# Fitting a nanobody to a phage tail assembly protein

The surface this nanobody covers belongs to a phage tail assembly protein from Aestuariivirga sp. It combines helices bearing nonpolar and polar side chains with a loop near the end of the chain.

Target sequence: MTDTARVKLVRPFRVEERMITEVTIRRPKVRDLRALEKVREPGVTELDQSIAMTATLCDLSTEAMDEMDAADFAAVSVVLGSFLPKAPA

Starting nanobody: EVQLVESGGGLVQPGGSLRLSCAASGFFILPFTNIGWVRRAPGKGEELVARIYVGFEFTSYADSVKGRFTISADISKNTAYLQMNSLRVEDTAVYYCAKLRSSDSDSVSNVEYWGQGTLVTVSS

Co-folded model of the target and the binder:
């Protein structure tokens, strides 16, 4: 229960032969944070980083993420943010 | 086109509070976005008073405002906020919302995009 969250999409989309109606997003591990650091290059935007992290945590390709409705992506991003560790005061 | 539009400035008495809002367009406030607030007091340079690394919620404050100001962001509204409490006359300045390049610098050279500014006047 607490290791994943499911987000039902308002606008399902197709990836190849599958209809994606919801995404399951897992909590990030240290390796996921390290992988994000390694994709930082000139021209890589914060949007690109958010898409890459979301794709990894939802077990989707970035090509699949490109088909997701933007409002659904924003909803998933709120969940992603809630899974990120917060700095102690 | 990137735009940052501040609101919530005005005249307030010492000891009072204000909440500034910064509506972003042309980019998304998402996890890993860096947002800050810079102020320019009359006759003084620019001071980065607060910054936040969205998602992780890593925040940093200038010593002059620490404990009194709180920065936050709301991904669902694409908006950042600065809660200013216990205001003092020396907090009088134009406050700019700023999109920052990274989370590892407090220099104003780190500002990628500037807002238009909102005036905060603290006086009796």
């Amino acid at each position: 229960m607490t290791d994943t969250a499911r987000v039902k999409l308002v606008r399902p989309f197709r990836v190849e032969e599958r209809m994606i109606t919801e995404v399951t997003i897992r909590r990030p591990k240290v390796r996921d944070l390290r992988a994000l650091e390694k994709v930082r290059e000139p021209g890589v935007t914060e949007l690109d980083q958010s898409i890459a992290m979301t794709a990894t945590l939802c077990d989707l390709s970035t090509e699949a993420m490109d088909e997701m409705d933007a409002a659904d992506f924003a909803a998933v991003s709120v969940v992603l943010g809630s899974f990120l560790p917060k700095a102690p005061a | 086109e990137v735009q940052l539009v501040e609101s919530g400035g005005g005249l307030v008495q010492p000891g009072g509070s204000l909440r500034l809002s910064c509506a972003a367009s042309g980019f998304f406030i998402l996890p890993f976005t860096n947002i800050g607030w810079v102020r320019r007091a009359p006759g003084k340079g620019e001071e980065l008073v607060a910054r936040i690394y969205v998602g992780f919620e890593f925040t940093s404050y200038a010593d002059s405002v620490k404990g009194r100001f709180t920065i936050s962001a709301d991904i669902s509204k694409n908006t950042a906020y600065l809660q200013m409490n216990s205001l003092r006359v020396e907090d009088t300045a134009v406050y700019y919302c700023a999109k920052l390049r990274s989370s590892d610098s407090d220099s104003v050279s780190n500002v990628e995009y500037w807002g238009q500014g909102t005036l905060v006047t603290v006086s009796s």

Every structure and binding outcome here is computed, and none has been measured. Each round mutates the reference, meaning the best design so far, and is judged against it. Numbering runs sequentially along each chain, without an antibody scheme, and residues are the binder's unless marked as the target's.

## CDR1 and CDR2 across the site

Round 1 tries P31H+F56I. P31 touches target L80 and makes a backbone hydrogen bond to target S50, while F56 rests against target L33, L84 and P85. Does this make a better or a worse binder?

Prediction: A worse binder. No reliable binding arrangement emerges, and the two mutations' effects cannot be separated.

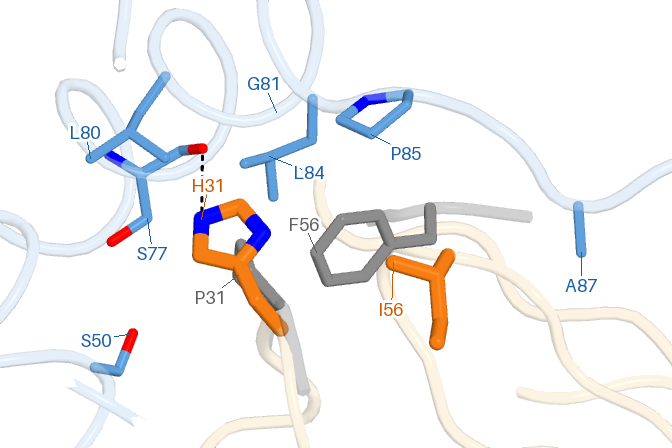
P31H+F56I near target S50, L80, L84 and P85, with old side chains gray, new ones orange and target residues blue. Here and below, any dashes link polar atoms that lie close in one sampled model; the text goes by what most predictions agree on, which may be fewer bonds.

Round 2, F56Y, adds a hydroxyl to the ring that meets target L33, L84 and P85. True or false: the nanobody no longer binds as well as the reference?

Prediction: False; it binds about as well. Y56 keeps target P85, loses both leucines and forms a backbone-to-backbone hydrogen bond with target A87. Elsewhere, F28 picks up target A70, so gains may offset losses. The reference stays.

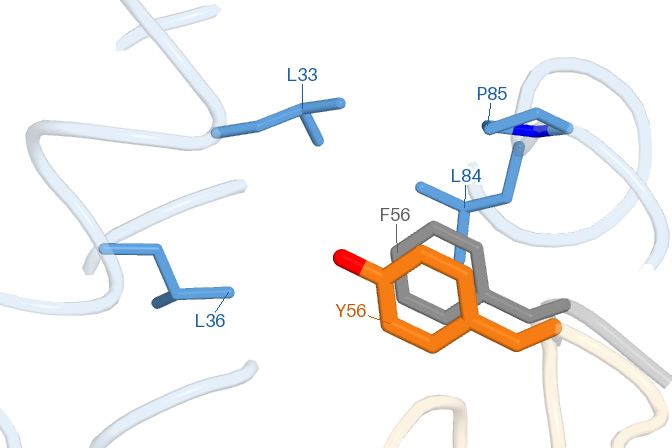
F56Y beside target L33, L36, L84 and P85.

Round 3, G55L, adds a side chain to a glycine whose backbone hydrogen-bonds to target K86. Is binding enhanced?

Prediction: No, diminished. The nanobody's placement becomes uncertain. Leucine may crowd the site or disfavor a backbone shape that glycine allows.

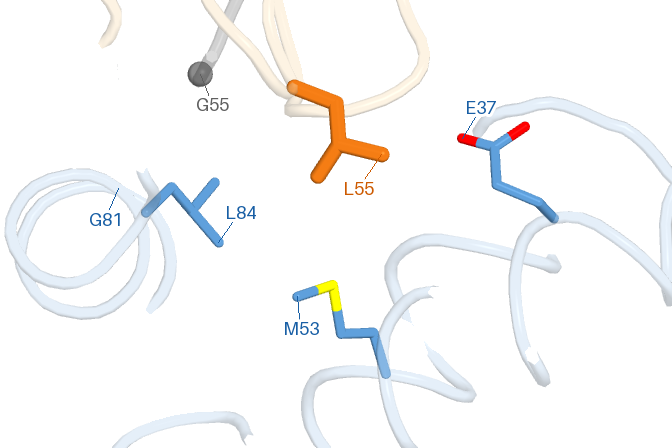
G55L near target M53, G81 and L84.

Round 4, G55L+F56W, repeats that mutation beside target K86 and enlarges the ring lying against target L33, L84 and P85. Should the pair be avoided?

Prediction: Yes, binding drops. No convincing complex is found. G55L was already unfavorable alone, so this says little about tryptophan.

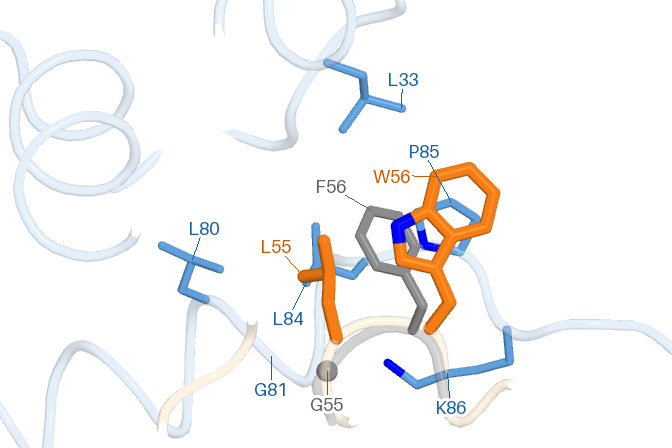
G55L+F56W laid onto the earlier design's pose, near target L33, L84, P85 and K86.

Round 5, F58G, removes the ring that leans on target A87. Is the result a better or a worse binder?

Prediction: Neither; it stays comparable. G58 only grazes target A87, suggesting that the ring contributes little. The reference keeps F58.

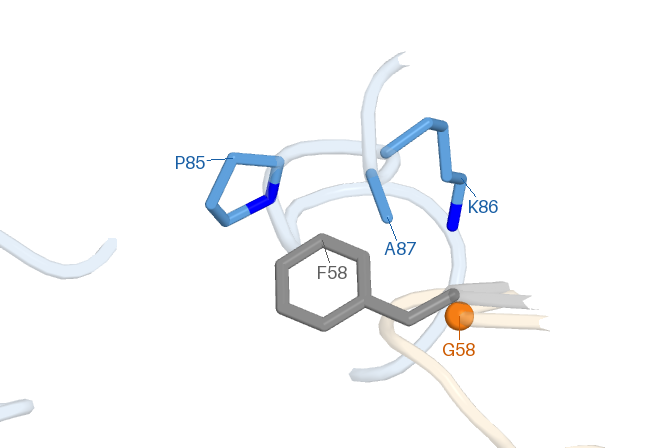
F58G beside target P85, K86 and A87.

Round 6, G55N, puts a polar side chain on the glycine bonded to target K86. True or false: binding falls short of the reference?

Prediction: True, it binds less well. The complex is poorly defined. Since polar asparagine and nonpolar leucine both do worse, glycine's smallness or flexibility probably matters.

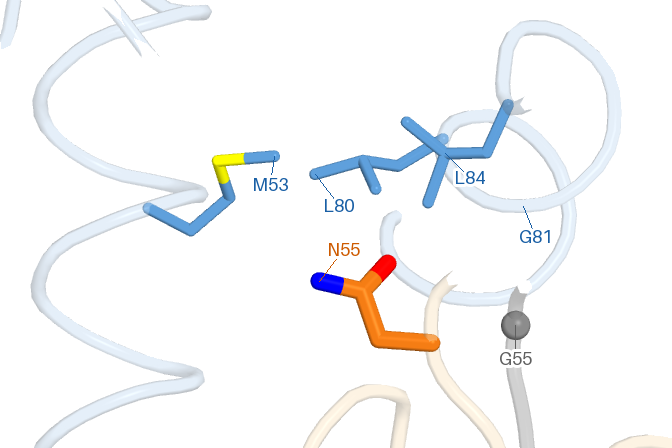
G55N near target M53, L80, G81 and L84.

Round 7, F56W+E57N, alters both the ring against target L33, L84 and P85 and the glutamate against target K86. Does this variant enhance binding?

Prediction: No, it diminishes it. There is no dependable arrangement to inspect. Extra bulk, the lost negative charge or both could be responsible.

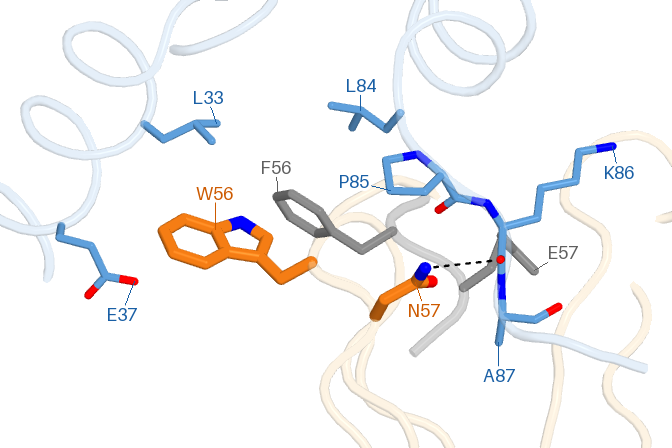
F56W+E57N near target L33, L84, P85 and K86.

## The helical face and its neighboring loops

Round 8 tries F28L+T33L in CDR1. F28 has no consistent partner, and T33 just brushes target E46. Should these mutations be avoided?

Prediction: No, they boost binding, and this variant becomes the reference. L28 meets target A74 and the binder's new L33 lies against target E46, although N34 loses its hydrogen bond to that glutamate. Closer packing may outweigh the loss, but this round cannot apportion credit.

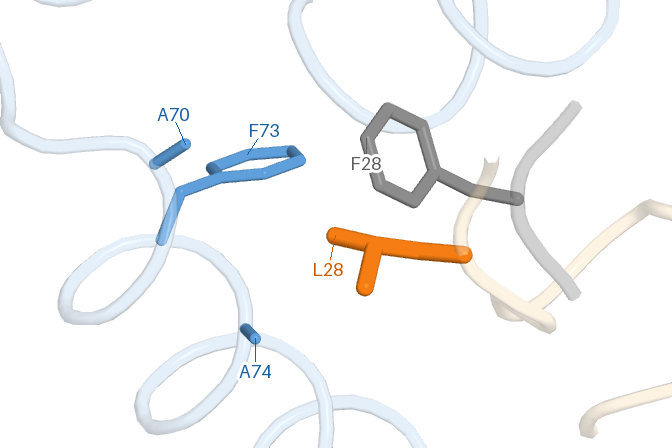
F28L near target A70, F73 and A74.

Round 9, F56A, trims the ring to a methyl group. In this reference, F56 contacts target L33, L84 and P85 and shares a backbone hydrogen bond with target A87. Would you expect a better or a worse binder?

Prediction: A far worse binder. It cannot be placed reliably, probably because alanine is too small to cover this nonpolar patch.

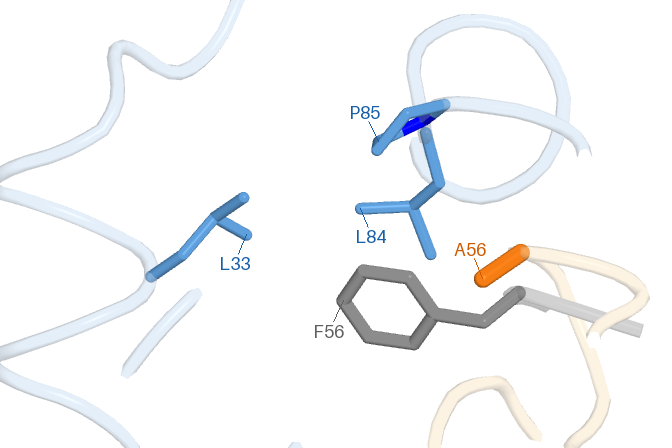
F56A beside target L33, L84 and P85.

Round 10, L30D, replaces a leucine nestled against target L47, S50 and F73 with aspartate. True or false: the variant no longer matches the reference?

Prediction: True, it binds far less well. No trustworthy complex results. Pulling a charge out of water into largely nonpolar surroundings is a likely cost.

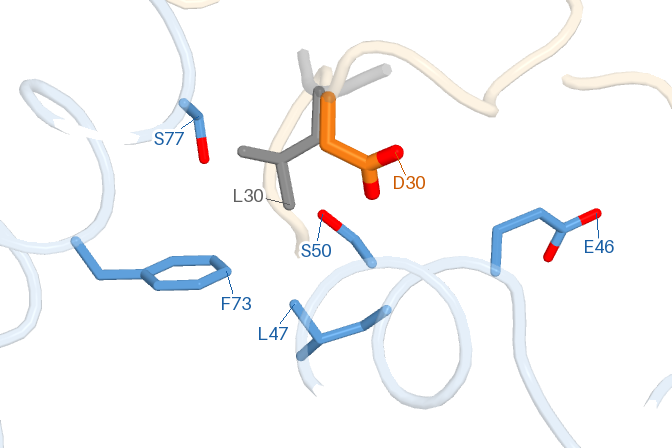
L30D near target L47, S50 and F73.

Round 11, Y53E, puts glutamate in place of a CDR2 tyrosine with no stable target contact. Is binding enhanced?

Prediction: Yes, greatly, and Y53E joins the reference. E53 forms a salt bridge with target R40, and F56 now also reaches target L36. Giving an idle position a complementary charge plausibly explains much of the gain.

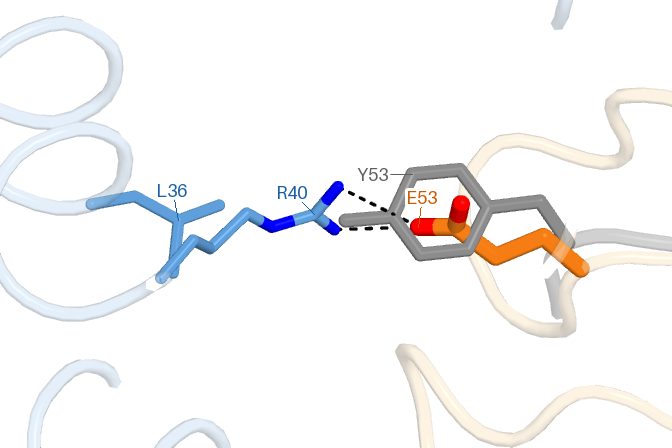
Y53E beside target L36 and R40.

Round 12, E57Y, swaps the glutamate lying along target K86 for tyrosine. Is this one to avoid?

Prediction: Yes, binding drops sharply. The binding geometry is left unresolved. Although E57 has no modelled salt bridge, its charge may suit the nearby lysine better than a bulky neutral ring does.

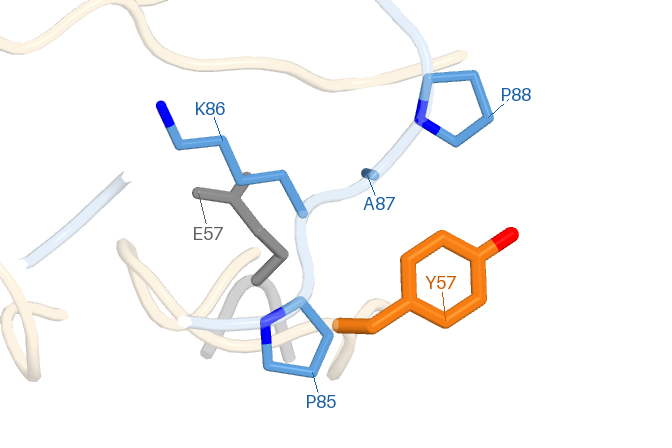
E57Y near target P85, K86 and A87.

Round 13, F56D, puts an acid where the ring touches target L33, L36, L84 and P85 and the backbone bonds to target A87. Does the binder get better or worse?

Prediction: Far worse. D56 retains the backbone hydrogen bond but none of the packing, suggesting that this position's value lies largely in its side chain.

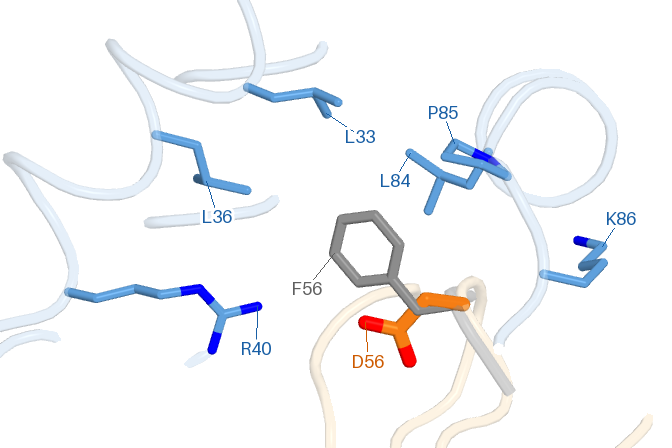
F56D among target L33, L36, L84 and P85.

Round 14, L28F, restores phenylalanine where leucine touches target A74. True or false: binding is now weaker than the reference's?

Prediction: False; it is about the same, and L28 stays. F28 reaches target A70 and A74, while L30 loses target L47. Either residue seems acceptable here, which points to T33L as the likelier source of the gain in round 8.

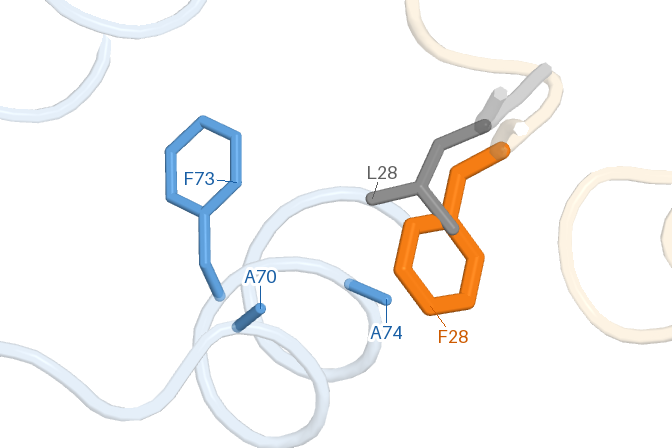
L28F near target A70, F73 and A74.

Round 15, F32T, shrinks a ring surrounded by target L36, Q49, S50, M53 and L84. Does threonine enhance binding?

Prediction: No, binding is greatly diminished. T32 touches target Q49 and S50 and hydrogen-bonds to target S50 and the backbone of target E46. However, the ring's nonpolar partners are lost, P31 loses its bond to target S50, and F56 leaves target L36. The new hydrogen bonds apparently cannot replace the ring's packing.

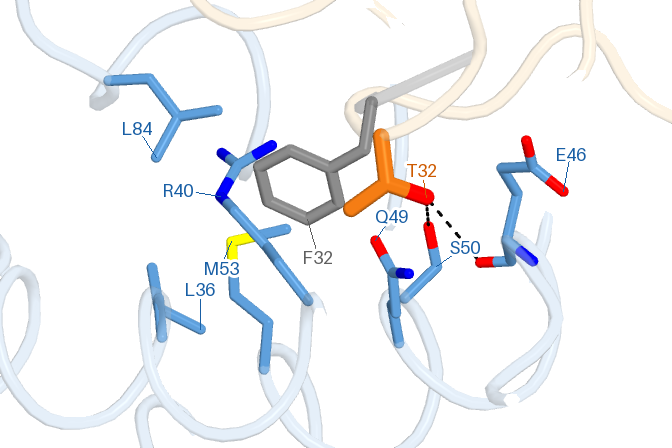
F32T among target L36, E46, Q49, S50, M53 and L84.

Round 16 tries L30S+F58Y. L30 currently contacts target L47 and F73, and F58 contacts target A87. Should this combination be avoided?

Prediction: Yes, binding falls steeply. S30 trades its nonpolar contacts for a hydrogen bond to target S50, while Y58 stays on target A87. L28 gains target F73 and P31 gains target G81, but P31's bond to target S50 and F56's contact with target L36 disappear. Given rounds 5 and 10, L30S is the likelier cause, though it is not tested alone.

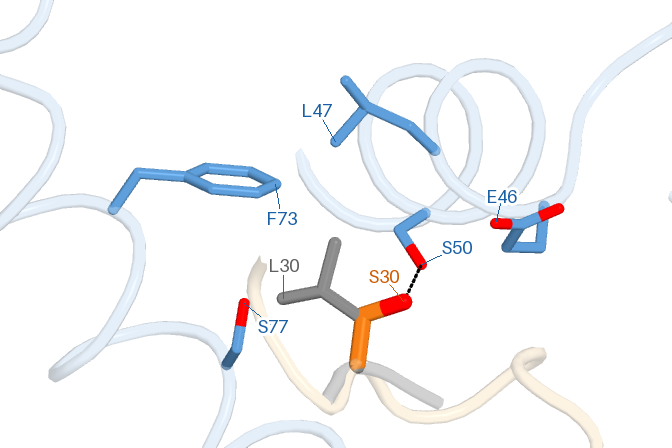
L30S near target L47, S50 and F73.

## Nonpolar patches and charged neighbors

Round 17 tries F32N+F56R. Both rings touch target L36 and L84; F32 also meets target Q49, S50 and M53, and F56 target L33, P85 and A87. Is the binder better or worse for it?

Prediction: Far worse. No credible complex emerges. Polar and charged replacements probably suit this hydrophobic surface poorly, though their individual effects are unknown.

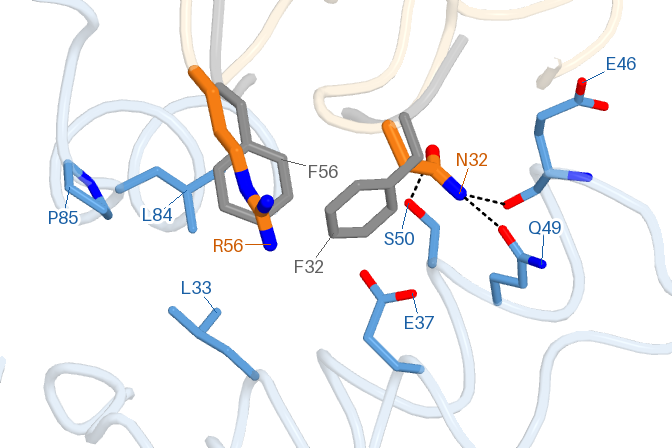
F32N+F56R near target L33, Q49, S50, L84 and P85.

Round 18, G55W+K99E, replaces the glycine bonded to target K86 and the CDR3 lysine that forms a salt bridge with target E46. True or false: the variant binds less well than the reference?

Prediction: True, by a wide margin. Its position on the target is uncertain. Tryptophan may not fit, and E99 may repel target E46; either could account for the result.

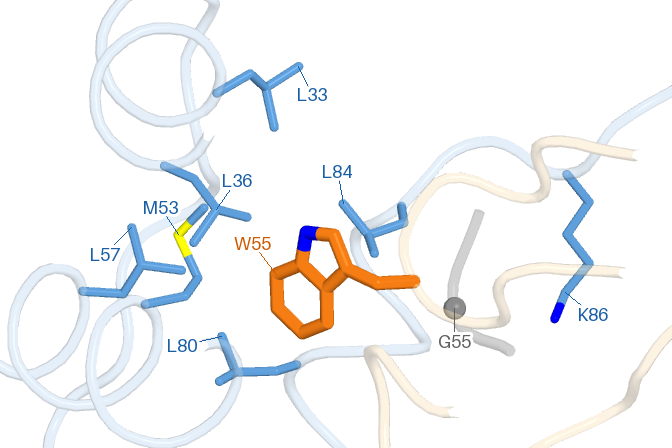
G55W near target M53, L80, L84 and K86.

Round 19, L30I, moves the branch point of the side chain touching target L47 and F73. Is binding enhanced?

Prediction: Yes, enhanced, and L30I is carried forward. I30 keeps target L47 and exchanges target F73 for target S77. Its shape may fit better while remaining nonpolar, but the contacts alone do not explain the gain.

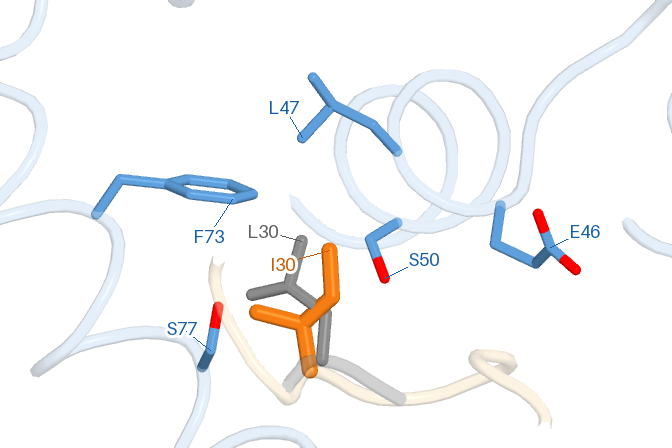
L30I near target L47, F73 and S77.

## The whole interface

The best design overall carries F28L+L30I+T33L+Y53E. It is predicted to bind far better than the start, with a confidently modelled interface.

Final sequence: EVQLVESGGGLVQPGGSLRLSCAASGFLIIPFLNIGWVRRAPGKGEELVARIEVGFEFTSYADSVKGRFTISADISKNTAYLQMNSLRVEDTAVYYCAKLRSSDSDSVSNVEYWGQGTLVTVSS

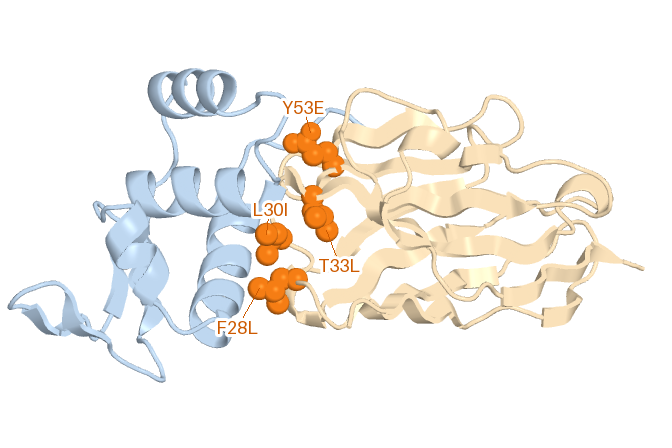
The final complex, with the target pale blue, the binder pale orange and side chains that differ from the start as orange spheres.

The predictions favor a hydrophobic center built on F32 and F56, which share target L36 and L84. Tyrosine is tolerated at 56. Position 30 does best with a branched nonpolar side chain against target L47, with isoleucine ahead of leucine.

Around that center, they favor glutamate at 53 facing target R40, glycine at 55 and glutamate at 57 beside target K86, and probably leucine at 33 against target E46. P31's backbone bond to target S50 and K99's salt bridge to target E46 look worth keeping, although neither residue is mutated alone. Positions 28 and 58 appear more forgiving.

The changes to avoid, according to the predictions, are shrinking either central ring to a small or polar residue, putting charge or probably any polar group at 30, adding a side chain at 55, and placing tyrosine at 57.